# Side-chain swaps in a minibinder against a DUF2288 family protein

The site on this DUF2288 family protein poses a problem of mixed chemistry. Aromatic and aliphatic side chains lie among charged groups and exposed backbone, spread over helices, strands and loops. A binder has to cover nonpolar surface while compensating the polar groups it takes out of water.

Target sequence: MSGPDDDKLRYQMLGDDGLTEEERLKKYTGPVSYDYLLGPLRNGVLVVVHEALDLAEVGMAFIRDDRKRVQAWLDEELLVKADEETFEKREGPEAYTAVVVSPFVLVR

Starting minibinder, 75 residues: QSLKKLLQASKIAFKAQAEIGYKKYGSKLVPFSLSGEIIIFKKGKDENGKEISEEEFEEISKKTIERRKKIIELL

This is the structural model for those sequences.
């Protein structure tokens, strides 16, 4: 082991990679374990996305601060802010699919 | 304070995104903001990236929170 990689993050601003915002969103959607979701869950920024919705479409609405679309999904309970007491724990390193649109983590 | 909690939540969300990127791309750098702001792991350098301080990261996070204030009010 070369050192404690998980203890410290280095921050780097990347230049234009030629991708659209939607392409970048999809590029950084991926599998995570429950452990990676604990922080967002405890801080009230984990949002569960119903299987009927396209995760990329929801992510784009968050990117654009699209209040009307997000309100409609909340009203229909297609988006739900996760609650630590009711959030279903699943085992395994790829138990969830997530994408980050800061400060939120979108998961299913 | 509300802003302080949101900044902490933003840092936590960015760490989660870095973990996703690390798992998918190994040591490659991973954007953590989809509006052109990017987080990386300590491993996985990008030769084209500009390293920023933690203070610069916090400034970017504040701007990101402002850009999403309507949705933040809903949630």
């Amino acid at each position: 082991m070369s050192g404690p990689d998980d203890d410290k993050l280095r921050y780097q601003m990347l230049g234009d990679d030629g991708l659209t915002e939607e392409e970048r969103l999809k590029k950084y959607t991926g599998p995570v374990s429950y452990d990676y979701l604990l922080g967002p869950l405890r801080n009230g920024v984990l949002v569960v996305v119903h299987e009927a919705l396209d995760l990329a479409e929801v992510g784009m609405a968050f990117i654009r601060d699209d209040r009307k679309r997000v309100q409609a999904w909340l009203d229909e309970e297609l988006l739900v802010k996760a609650d630590e007491e009711t959030f279903e724990k699943r085992e395994g390193p790829e138990a969830y699919t997530a994408v980050v649109v800061s400060p939120f983590v979108l998961v299913r | 304070q509300s802003l302080k909690k949101l900044l902490q939540a933003s840092k936590i969300a960015f760490k989660a995104q870095a973990e996703i990127g690390y798992k998918k791309y190994g040591s490659k750098l991973v954007p953590f903001s989809l509006s052109g702001e990017i987080i990386i792991f300590k491993k996985g350098k990008d030769e084209n990236g500009k390293e920023i301080s933690e203070e610069e990261f916090e400034e970017i996070s504040k701007k990101t929170i402002e850009r999403r204030k309507k949705i933040i009010e809903l949630l």

The structures and binding effects described here are computed, so however plausible, they remain unmeasured predictions. Each round applies swaps to the current lead, the best design so far, and they carry forward only if the result ranks higher. Swaps always refer to binder positions.

## 1. I12E, L34S and K70N

In the starting binder, Ile12 of helix 1 rests against target Gly39, and loop residue Leu34 has no lasting contact. Lys70 of helix 2 lies against target Asp65 and Arg67, hydrogen-bonding to both through its backbone.

The variant ranks higher and becomes the current lead. Asn70 adds a side-chain hydrogen bond to target Asp65, Glu12 stays against Gly39, and Ser34 grazes Arg24. Elsewhere, binder Glu19 gains a hydrogen bond to target Tyr36. The added bonds and the removal of a positive charge beside Arg67 may help, but no single swap can take the credit.

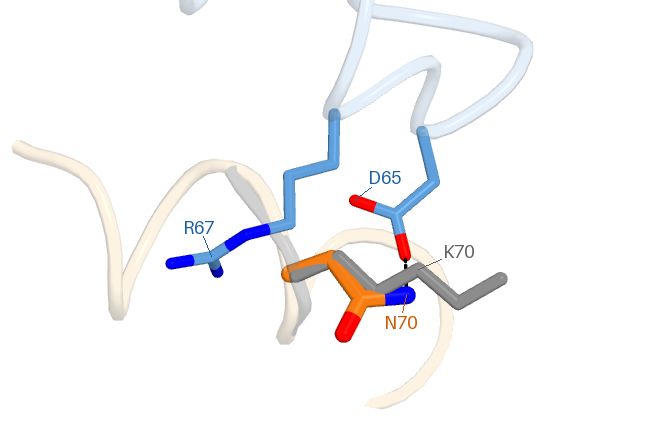
K70N beside target Asp65 and Arg67, with the old side chain in gray, the new one in orange and target residues in blue. Each close-up shows one of several predicted models, with close polar atoms joined by dashes; the discussion ignores those that don't recur across predictions.

## 2. I71M and L75T

Binder Ile71, in helix 2, contacts target Phe62, Asp65, Val70 and Phe104. The terminal Leu75 meets target Phe62, Leu74 and Phe104, and its backbone bonds to Lys81.

These swaps are predicted to weaken binding. Met71 reaches only target Asp65 and Arg67, and Thr75 disengages. Leaving both phenylalanines probably sacrifices hydrophobic burial.

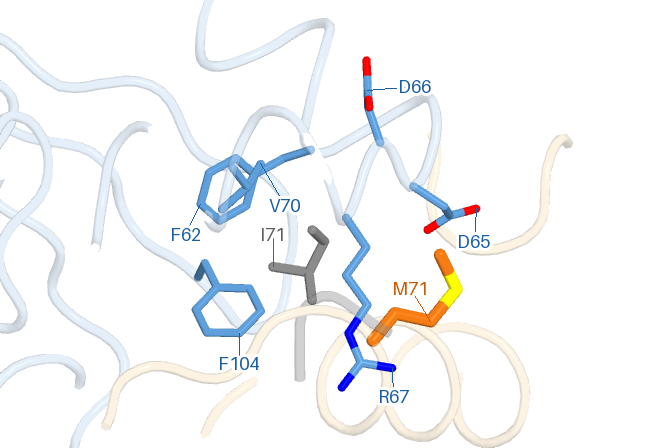
I71M among target Phe62, Asp65, Arg67, Val70 and Phe104.

## 3. E19Q and I20A

On binder helix 1, Glu19 hydrogen-bonds to target Tyr36, while Ile20 covers target strand residues Gly30, Val32 and Ala98.

The design is expected to be a weaker binder than the current lead. Gln19 still touches Tyr36 but loses the bond, and Ala20 only skims target Pro31 and Val32. An amide is a poorer acceptor than a carboxylate and alanine buries little surface, so either swap could contribute.

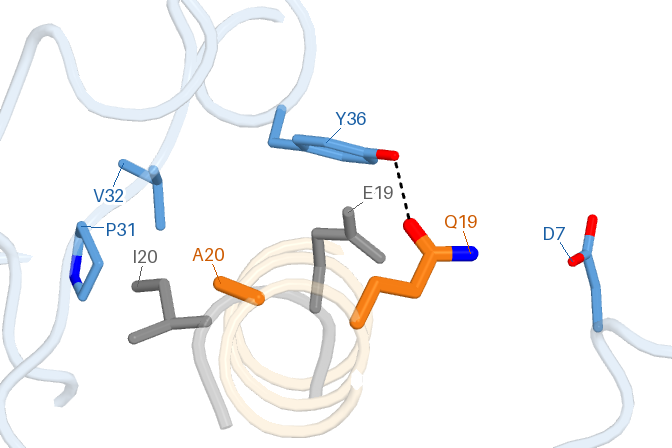
I20A and E19Q near target Pro31, Val32 and Tyr36, with the old binder superimposed on the new pose.

## 4. G21M and K42P

Gly21 in binder helix 1 has no persistent partner, and loop residue Lys42 leans on target Leu9.

This pair is predicted to stabilize the complex, and both swaps join the current lead. Met21 reaches target Tyr28, while Pro42 gives up the Leu9 contact. Methionine's flexible thioether suits an aromatic ring, and proline may stiffen the loop, though their effects cannot be separated here.

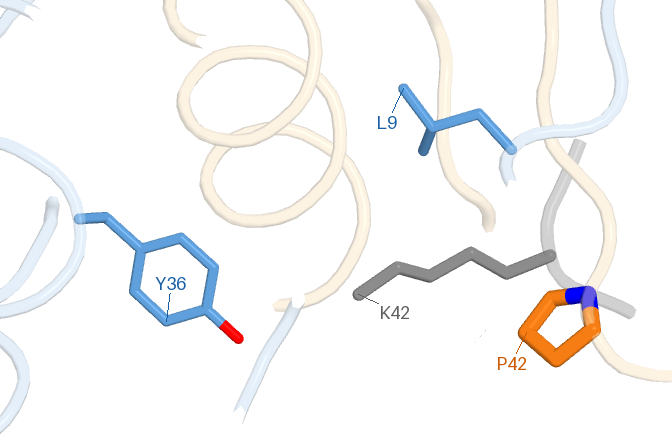
K42P with target Leu9 and Tyr36.

## 5. K45F and E73D

Both binder residues are peripheral: loop residue Lys45 brushes target Gln12, and Glu73 of helix 2 brushes target Arg67.

The result ranks lower. Phe45 settles against Gln12, and Asp73 remains marginal. The contacts do not explain the decline, although an exposed aromatic ring or aspartate's poor helix propensity might.

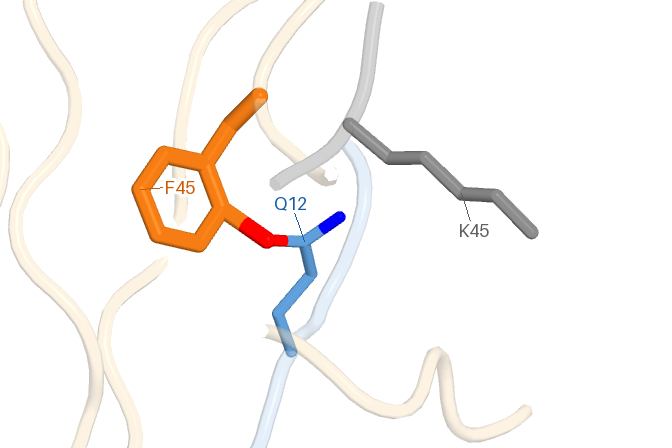
K45F beside target Gln12.

## 6. E19N, K45L and L75Q

Binder Glu19 bonds to target Tyr36, Lys45 lightly touches target Gln12, and Leu75 sits among target Phe62, Leu74 and Phe104.

The variant is predicted to bind far more weakly. Asn19 touches Tyr36 without bonding, Leu45 stays peripheral, and Gln75 has no stable contact. Binder Asn70 also loses its bonds to target Asp65. As in round 2, a polar residue at position 75 seems ill suited to this hydrophobic patch, and the lost hydrogen bonds may add to the cost.

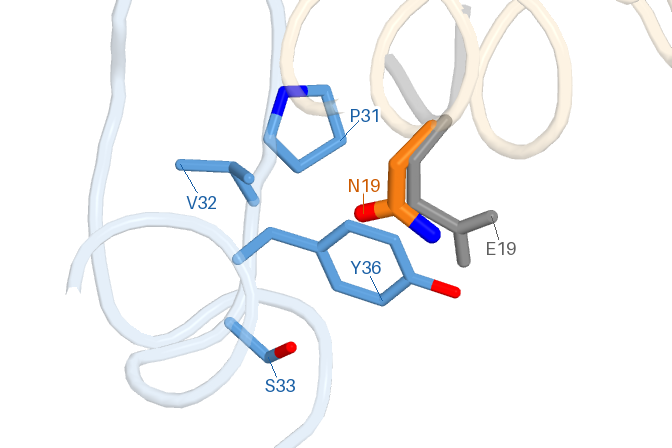
E19N near target Pro31, Val32, Ser33 and Tyr36.

## 7. S10T and R67K

Ser10 in binder helix 1 hydrogen-bonds to target Ser102. The binder's Arg67, in helix 2, only grazes target Asp65.

Predicted binding is essentially unchanged, so the current lead stays. Thr10 loses the bond and Lys67 remains marginal, while binder Arg68 gains a hydrogen bond to Ser102. One bond may offset the other.

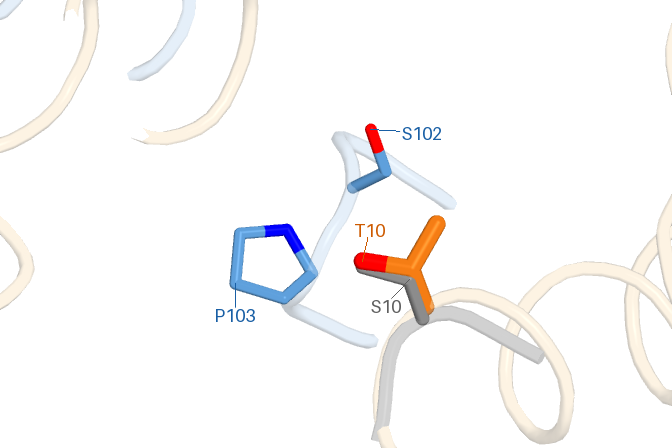
S10T beside target Ser102 and Pro103.

## 8. Q8K and E37V

Gln8 in binder helix 1 makes glancing contact with target Asn43, and Glu37 in strand 2 has no regular partner.

Together the swaps are predicted to destabilize the complex. Lys8 stays at the margin, yet Val37 contacts target Leu14 and pairs with its backbone, and binder Lys15 gains a salt bridge to target Asp6. These gains leave the outcome unexplained.

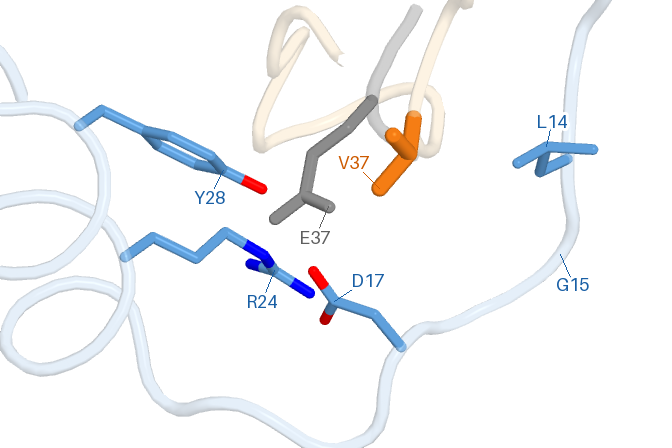
E37V near target Leu14, Gly15, Asp17, Arg24 and Tyr28.

## 9. E37V and I38L

In binder strand 2, the unengaged Glu37 adjoins Ile38, whose backbone pairs with that of target Gln12.

This design ranks below the current lead. Leu38 keeps the pairing and reaches target Leu14, while Val37 skims Gln12 and Met13. Farther away, the bonds from binder Glu19 to target Tyr36 and from the Asn70 backbone to target Arg67 disappear, so the cost may be indirect.

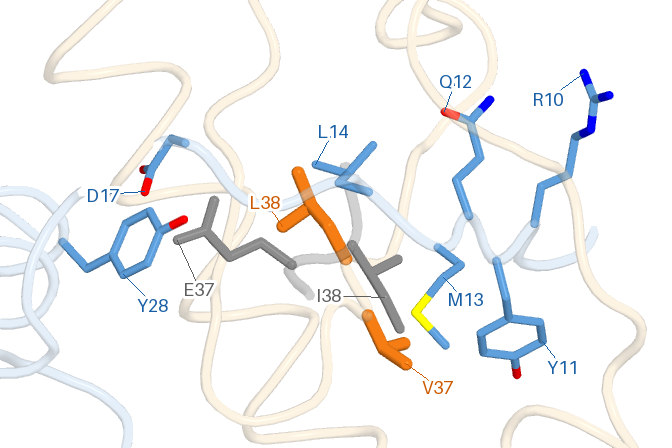
I38L and E37V alongside target Tyr11, Gln12, Met13 and Leu14.

## 10. I52M, F57Q and I71Q

Binder loop residue Ile52 and Phe57 of helix 2 both lie against target Tyr11, with Ile52 also pairing to its backbone. Ile71 occupies the target patch around Phe62, Val70 and Phe104.

A much weaker binder is expected. The design cannot be placed reliably on the target, so its new contacts are unknown. Putting glutamine into two separate nonpolar contacts plausibly undermines both.

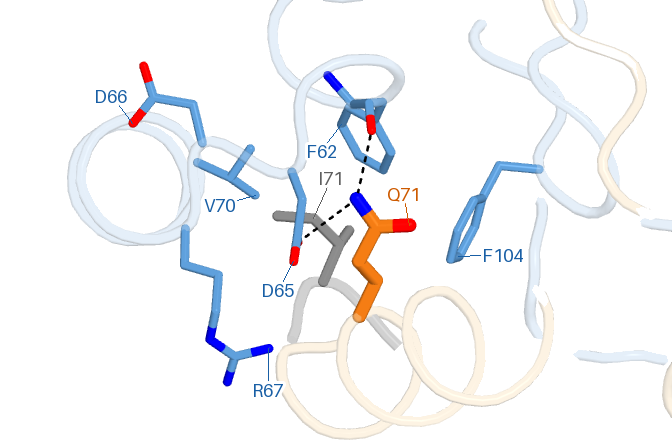
I71Q with target Phe62, Asp65, Val70 and Phe104.

## 11. L29A and R68E

Leu29 in binder strand 1 makes no sustained target contact. Arg68 in helix 2 lies along target Val101 and hydrogen-bonds to the Ser102 backbone.

Binding is predicted to weaken. Ala29 remains unengaged, and Glu68 makes only faint contacts, including one with target Asp65. Glutamate cannot donate a hydrogen bond to a backbone carbonyl and may be repelled by Asp65, while L29A could loosen the binder's own fold.

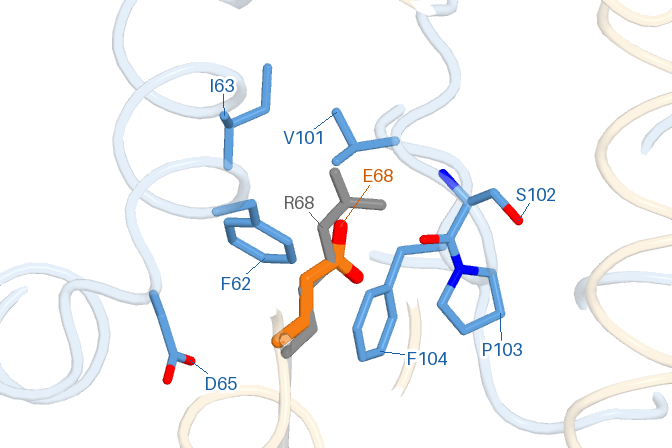
R68E near target Asp65, Val101, Ser102, Pro103 and Phe104.

## 12. I71V and L74P

Binder Ile71 touches target Phe62, Asp65, Asp66, Val70 and Phe104. One helical turn later, the binder's Leu74 meets target Arg67, Val70, Gln71 and Leu74.

The variant ranks far lower. Val71 retains only Asp65 and Val70, and Pro74 scarcely reaches the target. Valine appears too short to meet the phenylalanines, and proline probably distorts the helix end as well as removing leucine's surface.

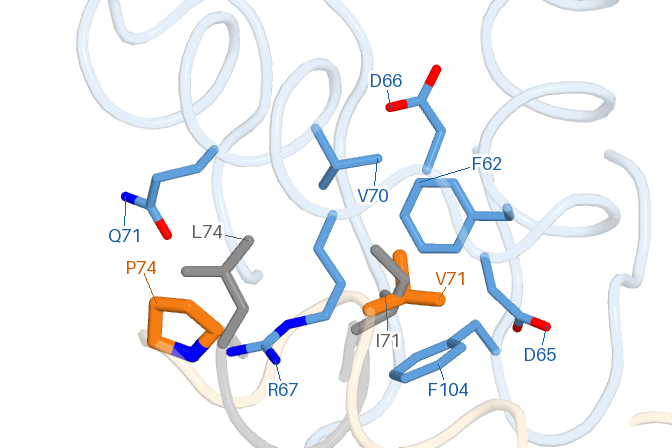
I71V and L74P with target Phe62, Asp65, Arg67, Val70, Gln71 and Phe104.

## 13. S35P, E37R and I71N

Binder loop residue Ser35 and nearby Glu37 lack stable partners, whereas Ile71 sits against the target's Phe62 patch.

The combination is predicted to bind more weakly. Pro35 stays unengaged, and Arg37 pairs with the target Leu14 backbone but brings its positive charge close to target Arg24. Asn71 adds a hydrogen bond to target Asp65 while losing Phe62 and Asp66. Repulsion and reduced hydrophobic burial may outweigh the new bonds.

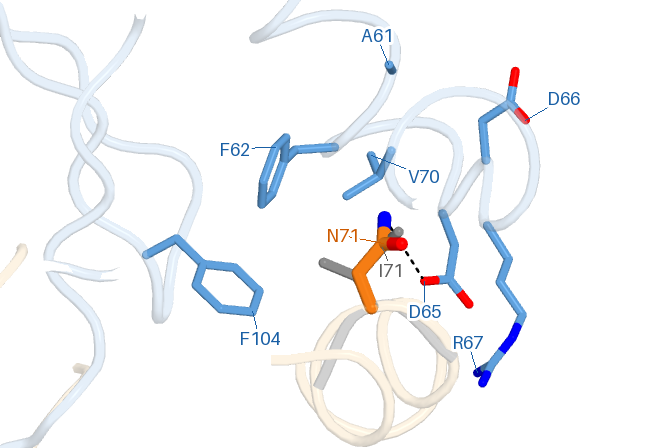
I71N among target Phe62, Asp65, Asp66, Val70 and Phe104.

## 14. F14Y, K24D and E37Y

In binder helix 1, Phe14 rests on target Ser102, and Lys24 hydrogen-bonds to the backbone of target Lys26, Lys27 and Thr29. Glu37 has no lasting contact.

These swaps are predicted to destabilize the complex greatly. Tyr14 keeps its neighbor and Tyr37 gains target Leu14, Arg24 and Tyr28, but Asp24 detaches. Binder Gln17 and Tyr25 also lose bonds to the same stretch of backbone. A likely cause is that carbonyls suited to lysine's ammonium group repel a carboxylate, although K24D is not tested alone.

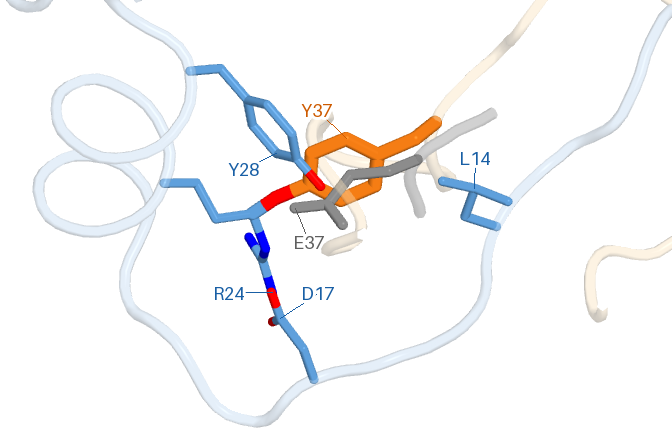
E37Y near target Leu14, Asp17, Arg24 and Tyr28.

## 15. Y25E, L29Y and G36I

Tyr25 of binder helix 1 lies against target Lys27 and bonds to its backbone. Leu29 is unengaged, and loop residue Gly36 grazes target Met13.

The design is expected to be a far weaker binder. None of the new residues holds a target contact. Losing the tyrosine ring and its hydroxyl donor probably matters, and isoleucine may strain a loop shaped around glycine.

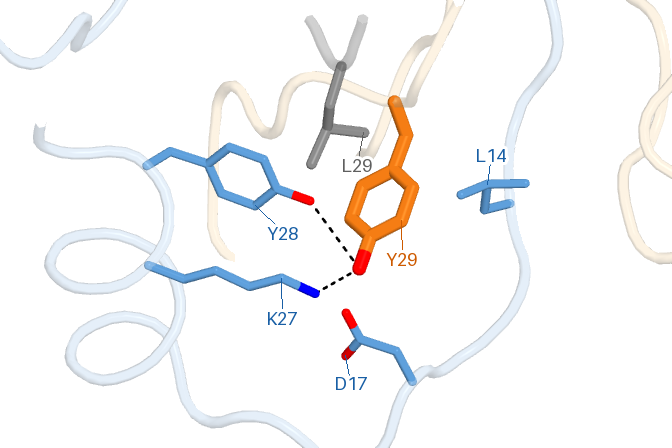
L29Y with target Leu14, Asp17, Lys27 and Tyr28.

## 16. L29A, F57W and L75F

Binder Leu29 has no target partner, Phe57 meets target Tyr11, and Leu75 nestles against target Phe62, Leu74 and Phe104.

The result ranks much lower. Ala29 stays unengaged, Trp57 keeps Tyr11, and Phe75 extends its reach to target Val47 and Val70. Contacts alone do not account for the drop. The larger rings may fit with strain, or L29A may compromise the fold.

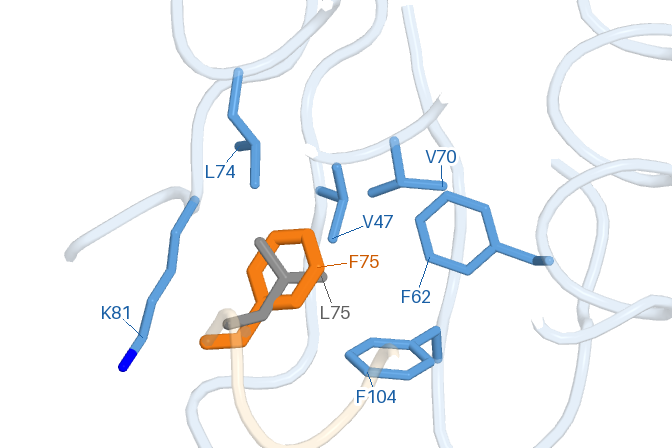
L75F among target Val47, Phe62, Val70, Leu74, Lys81 and Phe104.

## 17. S35N and F57I

Binder Ser35 makes no regular contact, while Phe57 sits against the aromatic target residue Tyr11.

The pair is predicted to weaken binding sharply. Ile57 loses Tyr11, Asn35 brushes target Glu21 and Ile63, and the binder shifts position. Its Lys15 leaves target Leu9, and its Lys50 no longer pairs with the Met13 backbone. This suggests that Phe57 helps hold the target's N-terminal loop, though S35N may contribute to the loss.

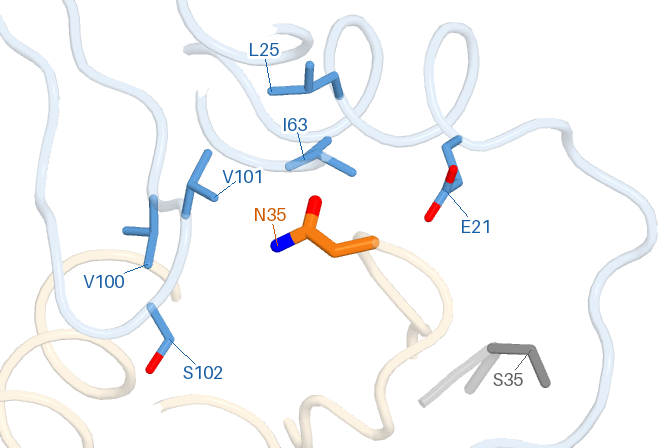
S35N near target Glu21, Leu25 and Ile63, with the old binder superimposed on the new pose.

## The resulting design and the target's preferences

The best design is that of round 4, carrying I12E, G21M, L34S, K42P and K70N. It ranks far higher than the start, and its interface is predicted with confidence.

Final sequence: QSLKKLLQASKEAFKAQAEIMYKKYGSKLVPFSSSGEIIIFPKGKDENGKEISEEEFEEISKKTIERRKNIIELL

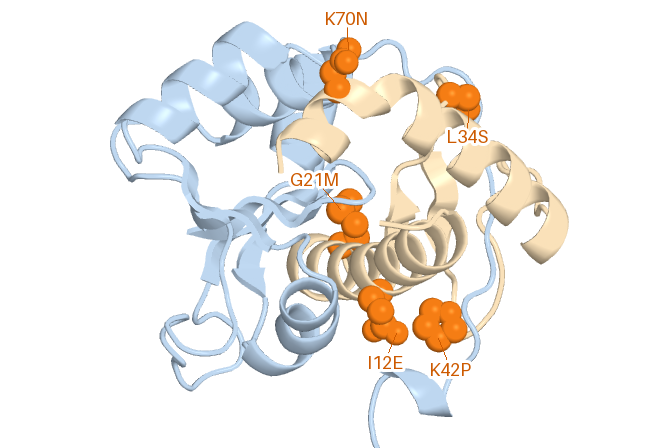
The whole final complex, with the target in pale blue, the binder in pale orange and side chains that differ from the start as orange spheres.

Because every round combines swaps, preferences at individual positions are inferences. At the binder's C-terminus, the predictions favor aliphatic Ile71, Leu74 and Leu75 over the target patch formed by Phe62, Val70, Leu74 and Phe104. At its rim they favor hydrogen-bond donors, with Asn70 serving target Asp65 and Arg68 serving the Ser102 backbone.

Along binder helix 1, they favor the Glu19 carboxylate at target Tyr36, nonpolar Ile20 on the target strands, Met21 against Tyr28, and the donors Lys24 and Tyr25 facing the backbone around target Lys27. The target's N-terminal loop appears best held by backbone pairing, with binder Ile52 and Phe57 against its Tyr11.

The predictions disfavor polar or differently shaped replacements at binder positions 57, 71 and 75, proline at 74, and acidic residues at 24, 25 and 68. They also caution against judging by added contacts, since every design that replaces Glu37 ranks lower even when it touches more of the target.